# Tuning an antibody against YajA

The target was the YajA protein of Enterobacteriaceae.

Target sequence: MQNKPTPEEVKNARVAAGLTLKEAADIFGYQLNSWQMKESAGKASRSLSIGEYQYLLLLANMHPSYRLVKNNLPYLQMQV

Starting antibody Fv, numbered sequentially along each chain: VH: EVQLVESGGGLVQPGRSLRLSCAASGFTVSNNAMHWVRQAPGKGLEWVSGIRQVGDSTGYADSVKGRFTISRDNAKNSLYLQMNSLRAEDTALYYCAKTLITPDGNYGGIDVWGQGTMVTVSS VL: DIQMTQSPSSVSASVGDRVTITCRATQGIYNSLAWYQQKPGKAPKLLIYAASNLESGVPSRFSGSGSGTDFTLTISSLQPEDFATYYCQQAFDSPFTFGGGTKVEIK

Here is the predicted structure of the unmutated complex.
Amino acid sequence: MQNKPTPEEVKNARVAAGLTLKEAADIFGYQLNSWQMKESAGKASRSLSIGEYQYLLLLANMHPSYRLVKNNLPYLQMQV
Amino acid sequence: EVQLVESGGGLVQPGRSLRLSCAASGFTVSNNAMHWVRQAPGKGLEWVSGIRQVGDSTGYADSVKGRFTISRDNAKNSLYLQMNSLRAEDTALYYCAKTLITPDGNYGGIDVWGQGTMVTVSS
Amino acid sequence: DIQMTQSPSSVSASVGDRVTITCRATQGIYNSLAWYQQKPGKAPKLLIYAASNLESGVPSRFSGSGSGTDFTLTISSLQPEDFATYYCQQAFDSPFTFGGGTKVEIK
Repeated sequence: MQNKPTPEEVKNARVAAGLTLKEAADIFGYQLNSWQMKESAGKASRSLSIGEYQYLLLLANMHPSYRLVKNNLPYLQMQV
Repeated sequence: EVQLVESGGGLVQPGRSLRLSCAASGFTVSNNAMHWVRQAPGKGLEWVSGIRQVGDSTGYADSVKGRFTISRDNAKNSLYLQMNSLRAEDTALYYCAKTLITPDGNYGGIDVWGQGTMVTVSS
Repeated sequence: DIQMTQSPSSVSASVGDRVTITCRATQGIYNSLAWYQQKPGKAPKLLIYAASNLESGVPSRFSGSGSGTDFTLTISSLQPEDFATYYCQQAFDSPFTFGGGTKVEIK
């Protein structure tokens, strides 16, 4: 059974994915302050869910089993 | 040594297209956030477009949205800007740019600039 | 979009003077601000990142301060080689907008 990631694990994966705090919050649908809590080691710490962490690892190309492959469809190239 | 070299600029008529290229050496374009920044003659810097390392997510300034497309080719370690429907106000020196990543993983600005390639849009 | 207002637009100063340039964002950007120096005919050069950190090789007479919306670049003792135009840029959210620039002229 997988455990939820530690704040340090979340930060390391976000940095490895090349994401700013703002970008990570936007991608995962959090407010910036809420995302910051997922990387906070203090009493206010909040965990990123296991499924969210798996996606973050994929974005970082750190997932042990899988990696993302870009679809070369025209409409996908317009996203920010 | 880390370098960025732009090419593909020139004189074109309004409504025409150009494709700018940026060859990178000393680092891998696919592992970095990259940008195009322009400077009209005698004017300030204007951010034009960016592409992130993750998922090839792109962003554009409102002045170019829908007309310009940023892309990269990992095999050639190169960044591109496809510029369609060019207007006189697009006349500028276009810089290729690499993001500085801070220790916290945030953008610290641009630490590597190319020399620029000049685009002139005139009748 | 986040707009960056930079002031003054120009300043004339003597060698040895303290020069202060300000940059204001239309919304909070934490410390996500960079400062650049650009000399005529050259690409910009990064001076300061994350509001207050000196880029490698930048002289210690340059310093940055501020957070949130109000930021300052200070040259503690102006040197002849500091004749240039200076720009701020927010690095917080796309589009990553620049300030209008400040031209520093040595009297």

Every structure and outcome here came from computer prediction, not laboratory measurement.

## 1. H:Thr58, H:Asn106 and L:Tyr30

Consider valine in place of H:Thr58, tyrosine in place of H:Asn106 and glycine in place of L:Tyr30, which together worsened predicted binding. (H: and L: mark the heavy and light chains; unprefixed residues belong to the target.)

H:Asn106, in CDR-H3, had rested against Thr20 and Leu21 and hydrogen-bonded to the Leu21 backbone, while L:Tyr30 had leaned on Leu32. H:Thr58 had no regular partner. The candidate gave no reliable pose, perhaps because tyrosine crowded a close polar contact while glycine removed a packing surface. The starting antibody remained the working design.

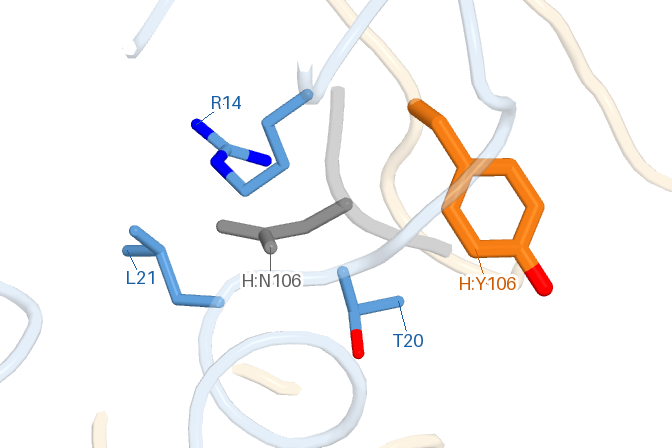
Tyrosine in place of H:Asn106, overlaid on the earlier pose near Arg14, Thr20 and Leu21, with the old side chain gray, the new one orange and target residues blue. Only one of the repeated predictions is pictured each time, with dashes for its possible hydrogen bonds; some don't hold up in repeat predictions, and the text doesn't count them.

## 2. H:Arg52 and H:Ser57

The sequence containing lysine in place of H:Arg52 and arginine in place of H:Ser57 was predicted to bind more tightly, and became the working design.

Both positions lie in CDR-H2. Lysine kept arginine's packing and salt bridge with Glu23. H:Arg57 grazed Ala17, Gly18, Leu19 and Leu59, where serine had made no lasting contact, and H:Tyr107 stopped packing against Glu23. Extra reach and positive charge near an acidic residue may have helped, but neither replacement was tested alone.

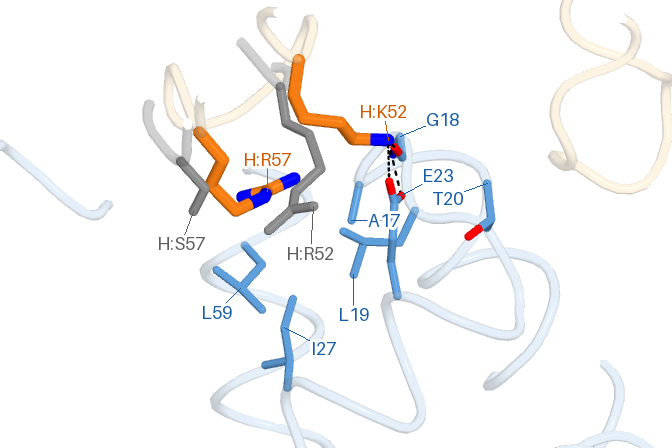
Lysine in place of H:Arg52 and arginine in place of H:Ser57, with Ala17 through Thr20, Glu23, Ile27 and Leu59.

## 3. H:Gly55 and H:Asp56

With arginine in place of H:Gly55 and glycine in place of H:Asp56, predicted binding suffered, and the pair was dropped.

H:Gly55 had no steady partner, whereas H:Asp56 had formed a salt bridge with Lys70. No dependable pose emerged. Moving the glycine along by a residue could have reshaped the CDR-H2 turn as well as removing that charge pair.

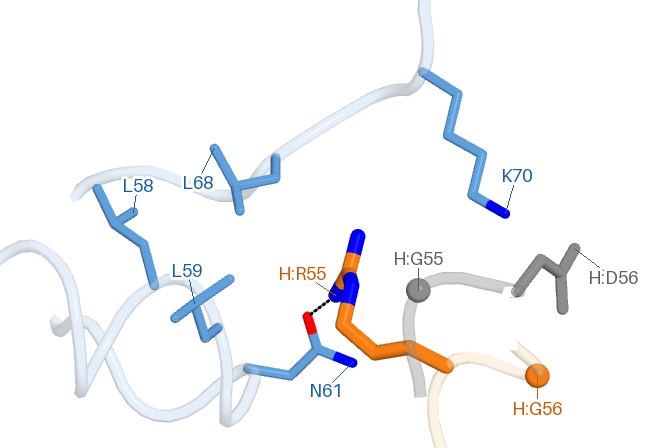
Arginine in place of H:Gly55 and glycine in place of H:Asp56, near Leu58, Leu59, Asn61 and Lys70.

## 4. H:Gly55 and L:Ala91

Next came arginine in place of H:Gly55 and leucine in place of L:Ala91. The computed effect was favorable, and both were carried forward.

H:Arg55 lay against Leu59 and hydrogen-bonded to its backbone. Arginine suits such a spot, with a hydrocarbon stem for packing and a tip that donates hydrogen bonds. L:Leu91, like the alanine, made no steady contact, though an indirect contribution remained possible.

Elsewhere, L:Tyr30 shifted from Leu32 to Leu21, H:Gln53 eased off Gly18, and H:Asp56 lost its salt bridge with Lys70. That bridge was therefore probably dispensable.

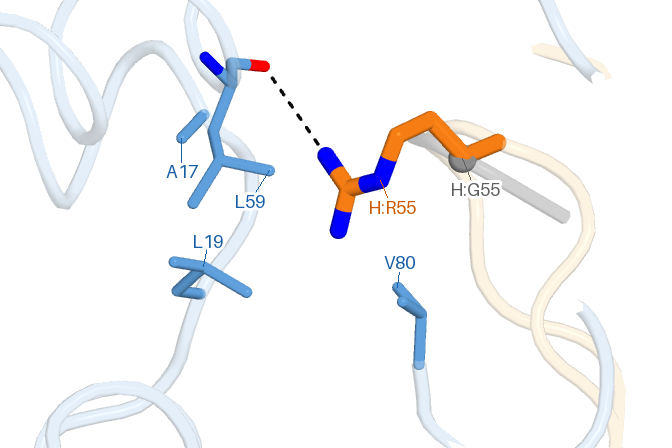
Arginine in place of H:Gly55, with Ala17, Leu19, Leu59 and Val80.

## 5. H:Arg55, H:Gly105 and H:Asn106

Carrying asparagine in place of H:Arg55 and arginine in place of both H:Gly105 and H:Asn106, the binder was predicted to bind far worse than the working design, which stood.

H:Gly105 had skimmed Arg14, Val15, Leu19 and Thr20, and the other two residues had held Leu59 and Leu21. The candidate could not be placed with confidence. Long cationic side chains may have been too bulky for this part of CDR-H3, and repelled by Arg14.

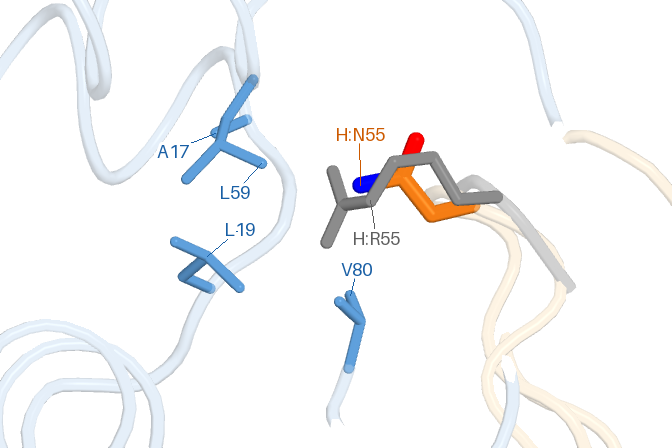
Asparagine in place of H:Arg55, overlaid on the earlier pose near Ala17, Leu19, Leu59 and Val80.

## 6. H:Gln53, H:Arg55 and L:Ser52

Consider histidine in place of H:Gln53, glutamate in place of H:Arg55 and aspartate in place of L:Ser52, which left predicted binding about the same and were not kept.

Histidine settled against Gly18, which glutamine had only brushed. Glutamate lost the backbone hydrogen bond and scarcely reached Leu59, while L:Asp52, like the serine, stayed out of contact. A gain may have offset a loss, or H:Arg55 may have mattered less than its contacts suggested.

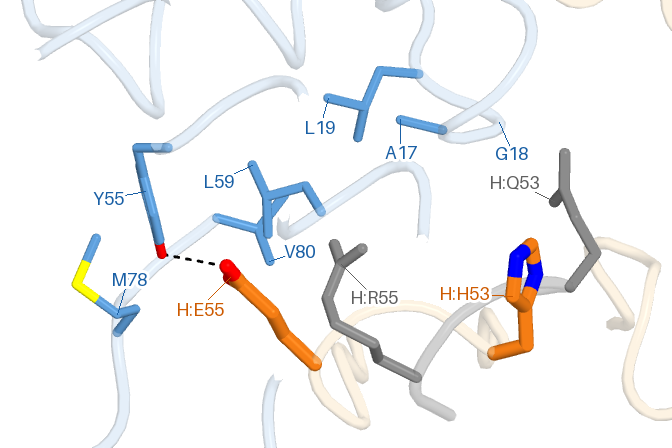
Glutamate in place of H:Arg55 and histidine in place of H:Gln53, with Ala17, Gly18, Leu19, Tyr55 and Leu59.

## 7. H:Val29 and L:Ser52

The sequence containing phenylalanine in place of H:Val29 and aspartate in place of L:Ser52 bound with roughly unchanged tightness in the prediction.

Neither position, in CDR-H1 and CDR-L2 respectively, engaged the target before or after, which fitted the neutral result. The working design stayed as it was.

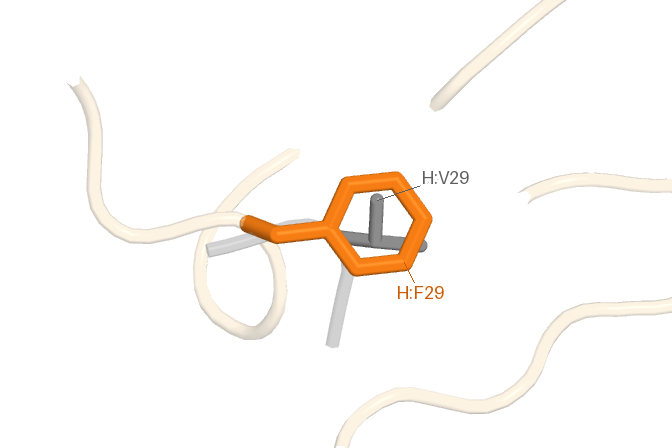
Phenylalanine in place of H:Val29, with no target residue near enough to draw.

## 8. H:Gln53 and H:Arg55

As for asparagine in place of H:Gln53 and lysine in place of H:Arg55, modelled binding declined, and neither was adopted.

The shorter asparagine lost the light touch on Gly18. Lysine gave up Leu59 and merely grazed Tyr55, and the return of the salt bridge between H:Asp56 and Lys70 did not compensate. Positive charge alone apparently could not reproduce arginine's contacts.

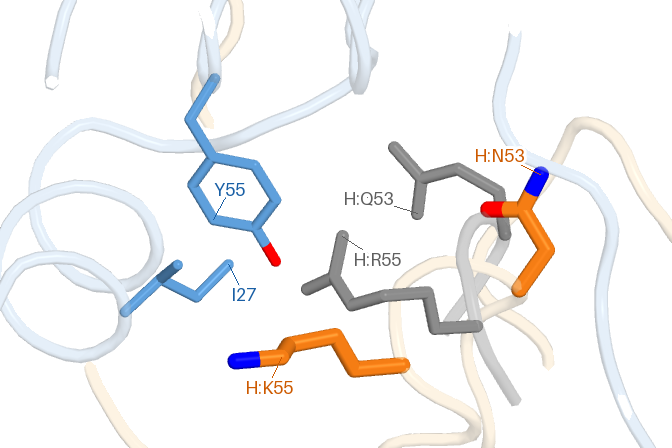
Lysine in place of H:Arg55 and asparagine in place of H:Gln53, near Ile27 and Tyr55, with the old binder overlaid on the new pose.

## 9. H:Asp56, H:Arg57 and H:Asn106

This candidate had glutamine in place of H:Asp56, tryptophan in place of H:Arg57 and leucine in place of H:Asn106. The predicted effect was strongly unfavorable, and it was set aside.

H:Asp56 had been only lightly touching Lys70, and H:Arg57 likewise Leu19 and Glu23. Leucine is close to asparagine in size, but its side chain cannot hydrogen-bond to the Leu21 backbone. That loss was a plausible cause, although no trustworthy pose was available to check it.

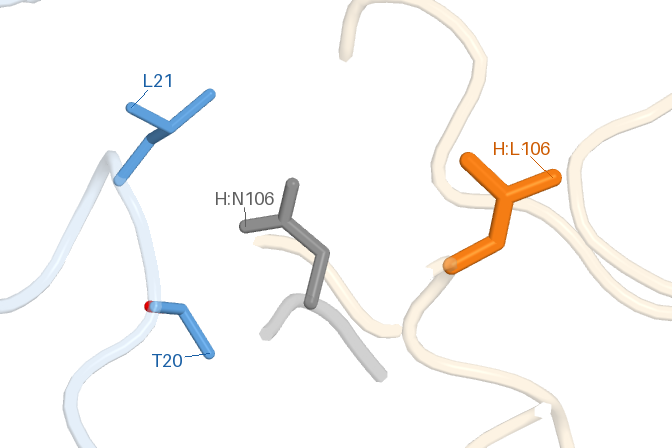
Leucine in place of H:Asn106, overlaid on the earlier pose beside Thr20 and Leu21.

## 10. H:Gln53, H:Thr99 and L:Ser94

Carrying histidine in place of H:Gln53, valine in place of H:Thr99 and glutamate in place of L:Ser94, the binder was expected to bind better, and it became the working design.

Histidine only brushed Gly18, as glutamine had. The other two positions, in CDR-H3 and CDR-L3, had no steady target contact in either form. These contacts did not explain the gain, which may have come from subtle changes in loop shape.

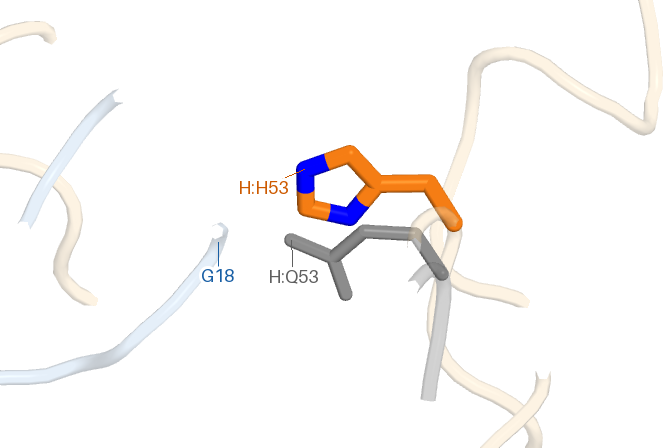
Histidine in place of H:Gln53, beside Gly18.

## 11. H:Ile101 and L:Ser52

Consider leucine in place of H:Ile101 and aspartate in place of L:Ser52, which weakened predicted binding and were discarded.

Neither position engaged the target before or after, yet H:Lys52 lost a hydrogen bond it had been making to the Gly18 backbone. Since L:Asp52 had appeared in neutral candidates, leucine was the likelier cause. Isoleucine branches nearer the backbone and may have helped hold CDR-H3 in shape.

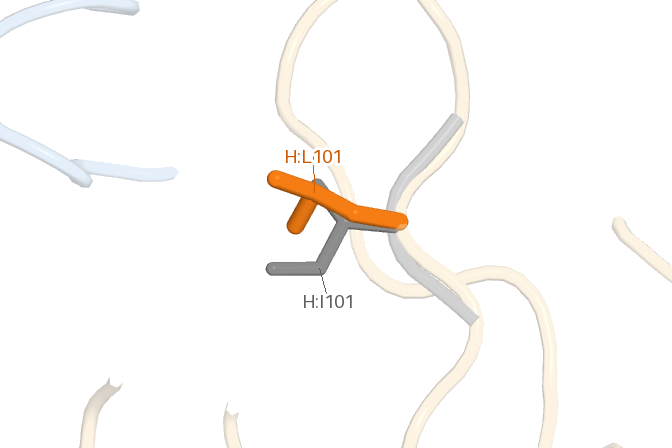
Leucine in place of H:Ile101, with no target residue within drawing range.

## 12. H:Val29, H:Ile101 and H:Tyr107

The sequence containing phenylalanine in place of H:Val29 and leucine in place of both H:Ile101 and H:Tyr107 was modelled as binding more loosely, so it was not retained.

H:Leu107 still packed against Thr20, and the other two positions stayed out of contact. However, H:Asn106 and L:Tyr30 stopped packing on Leu21, and H:Arg55 traded its hydrogen bond to the Leu59 backbone for one to Asn61. New packing by H:Lys52 on Gly18 and H:Val54 on Ala17 evidently did not make up the difference.

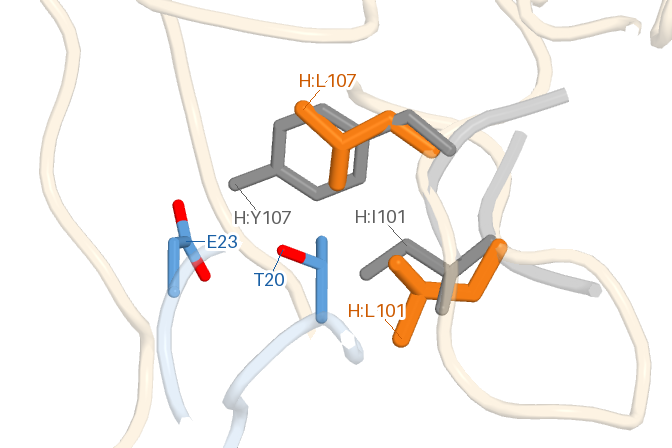
Leucine in place of H:Tyr107 and H:Ile101, with Thr20 and Glu23.

## 13. H:Arg55, H:Pro103 and L:Phe92

With asparagine in place of H:Arg55, isoleucine in place of H:Pro103 and leucine in place of L:Phe92, predicted binding fell sharply, and the working design was kept.

Arginine had been hydrogen-bonding to the backbones of Leu58 and Leu59, but asparagine only grazed Lys70. L:Leu92 retained Leu32 while losing Lys22, whose long stem had lain against phenylalanine. Isoleucine brushed Val15, as proline had.

L:Tyr30 moved from Leu21 to Leu32 and Gln36, and H:Asp104 gained a salt bridge with Lys11. Weakening both the heavy-chain and light-chain holds may have let the antibody shift.

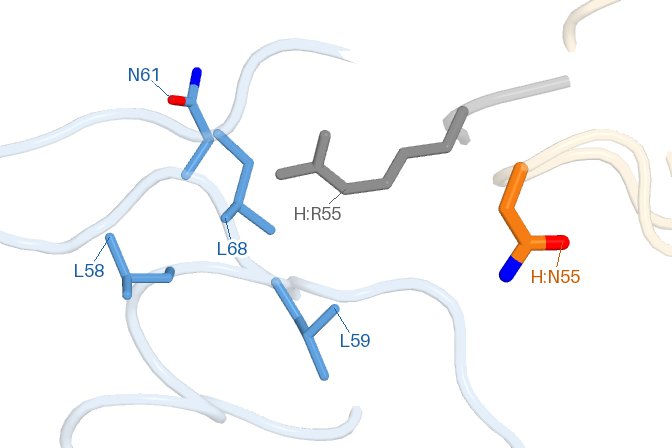
Asparagine in place of H:Arg55, with Leu58, Leu59, Asn61 and Leu68.

## 14. H:Ile101 and H:Tyr107

Here leucine stood in place of both H:Ile101 and H:Tyr107. The computed effect was strongly unfavorable, and the pair was rejected.

H:Leu107 hardly reached Thr20, and H:Leu101 remained out of contact. H:Arg55 lost its hydrogen bond to Leu59, though H:Val54 gained packing on Ala17. Tyrosine's broad ring may have supported the fit better than leucine could. Candidate 12 differed only by H:Phe29 and lost less, for no clear reason, as that residue made no steady target contact.

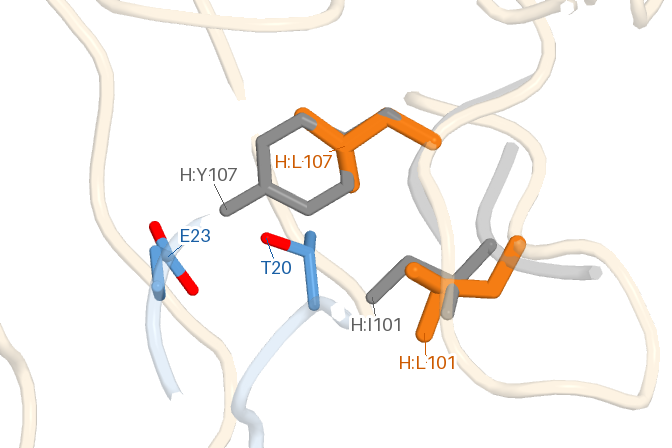
Leucine in place of H:Tyr107 and H:Ile101, near Thr20 and Glu23.

## 15. H:Lys52, H:Arg55 and H:Asn106

Carrying arginine in place of H:Lys52, glycine in place of H:Arg55 and aspartate in place of H:Asn106, the binder was predicted to bind much worse than the working design, which stayed.

H:Arg52 kept the Glu23 salt bridge but lacked lysine's hydrogen bond to Gly18. Glycine let go of Leu58 and Leu59 and barely met Lys70. Aspartate preserved the hydrogen bond to Leu21 without the packing, and L:Tyr30 also left Leu21 for Leu32. H:Val54 gained Ala17 and H:Asp104 paired with Lys11, but the lost contacts apparently mattered more.

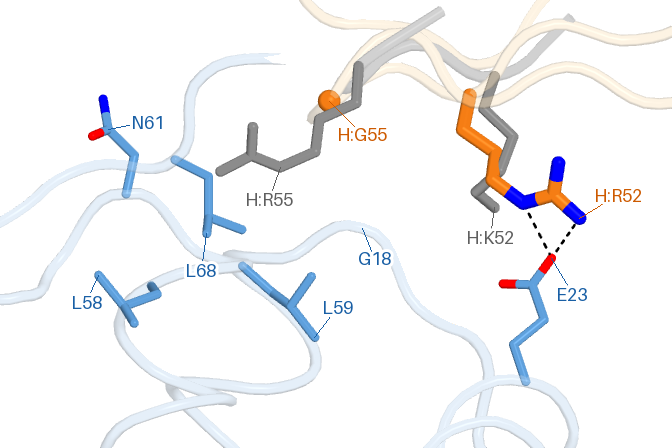
Arginine in place of H:Lys52 and glycine in place of H:Arg55, with Gly18, Glu23, Leu58 and Leu59.

## 16. H:Asn31, H:Thr102 and H:Tyr107

Consider serine in place of H:Asn31 and aspartate in place of both H:Thr102 and H:Tyr107, which lowered predicted binding and went no further.

The first two positions had no steady contact either way. H:Asp107 only skimmed Thr20, and H:Lys52 lost its hydrogen bond to Gly18. A small acid was probably a poor substitute for a ring near Glu23. New salt bridges, from H:Arg57 to Glu23 and H:Asp104 to Lys11, did not rescue the candidate.

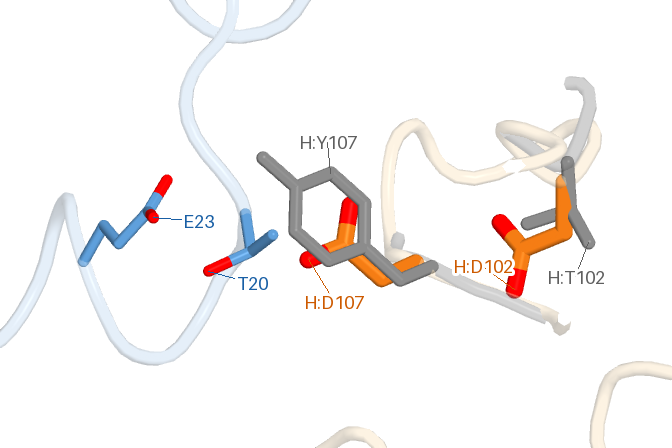
Aspartate in place of H:Tyr107 and H:Thr102, with Thr20 and Glu23.

## 17. H:Arg57, L:Tyr30 and L:Phe92

The sequence containing serine in place of H:Arg57, phenylalanine in place of L:Tyr30 and arginine in place of L:Phe92 was predicted to bind far more loosely, and was dropped.

H:Arg57 had brushed Ile27, L:Tyr30 had rested on Leu21, and L:Phe92 had covered Lys22 and Leu32. No convincing pose was found. Placing arginine against a lysine and a leucine was the most obvious chemical mismatch, though the other replacements could have contributed.

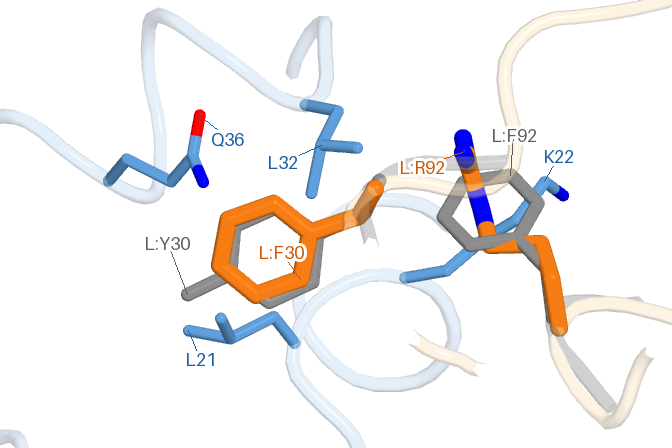
Arginine in place of L:Phe92 and phenylalanine in place of L:Tyr30, with Leu21, Lys22, Leu32 and Gln36.

## What the predictions favored against YajA

Candidate 10 was the best overall: VH: EVQLVESGGGLVQPGRSLRLSCAASGFTVSNNAMHWVRQAPGKGLEWVSGIKHVRDRTGYADSVKGRFTISRDNAKNSLYLQMNSLRAEDTALYYCAKVLITPDGNYGGIDVWGQGTMVTVSS VL: DIQMTQSPSSVSASVGDRVTITCRATQGIYNSLAWYQQKPGKAPKLLIYAASNLESGVPSRFSGSGSGTDFTLTISSLQPEDFATYYCQQLFDEPFTFGGGTKVEIK

It carried H:Lys52, H:His53, H:Arg55, H:Arg57, H:Val99, L:Leu91 and L:Glu94. Its predicted binding was far better than the starting antibody's, with moderate confidence in the modelled interface.

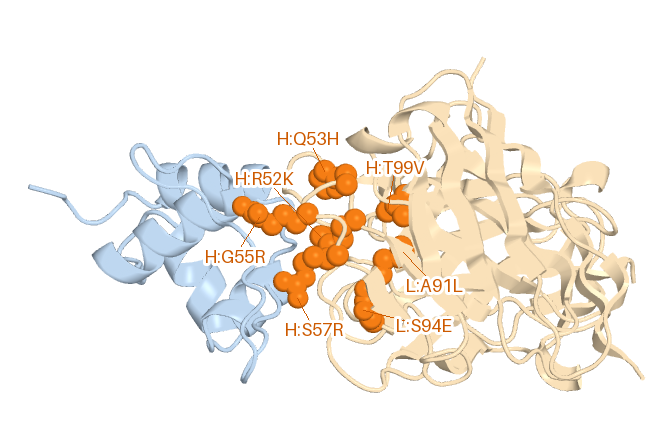
The final complex, with the target pale blue, the binder pale orange and side chains that differ from the start as orange spheres.

The predictions favored a binder that gripped the stretch from Gly18 to Glu23 and reached across to Leu59. In CDR-H2, that meant a positive H:Lys52 for Glu23 and the Gly18 backbone, a compact H:Val54 against Gly18, and a long hydrogen-bond donor, H:Arg55, for the backbones of Leu58 and Leu59. Glutamate at that last position was tolerated in one combination.

In CDR-H3, they favored a small, neutral, polar H:Asn106 at Leu21 and an aromatic H:Tyr107 on Thr20, with H:Asp104 making a backbone hydrogen bond to Arg14. The light chain supplied rings, L:Tyr30 for Leu21 and L:Phe92 for Lys22 and Leu32. The acidic L:Asp93 paired with Lys22, although it also sat near the like-charged Asp26.

The predictions argued against replacing H:Asn106, removing those rings, adding bulky positive residues near Arg14, or swapping H:Ile101 for leucine. Because replacements always came in groups, these were inferences about individual positions. Salt bridges to Lys11 or Lys70 were not enough to lift a candidate, and the favored design relied more on close packing and hydrogen bonds to the target's backbone.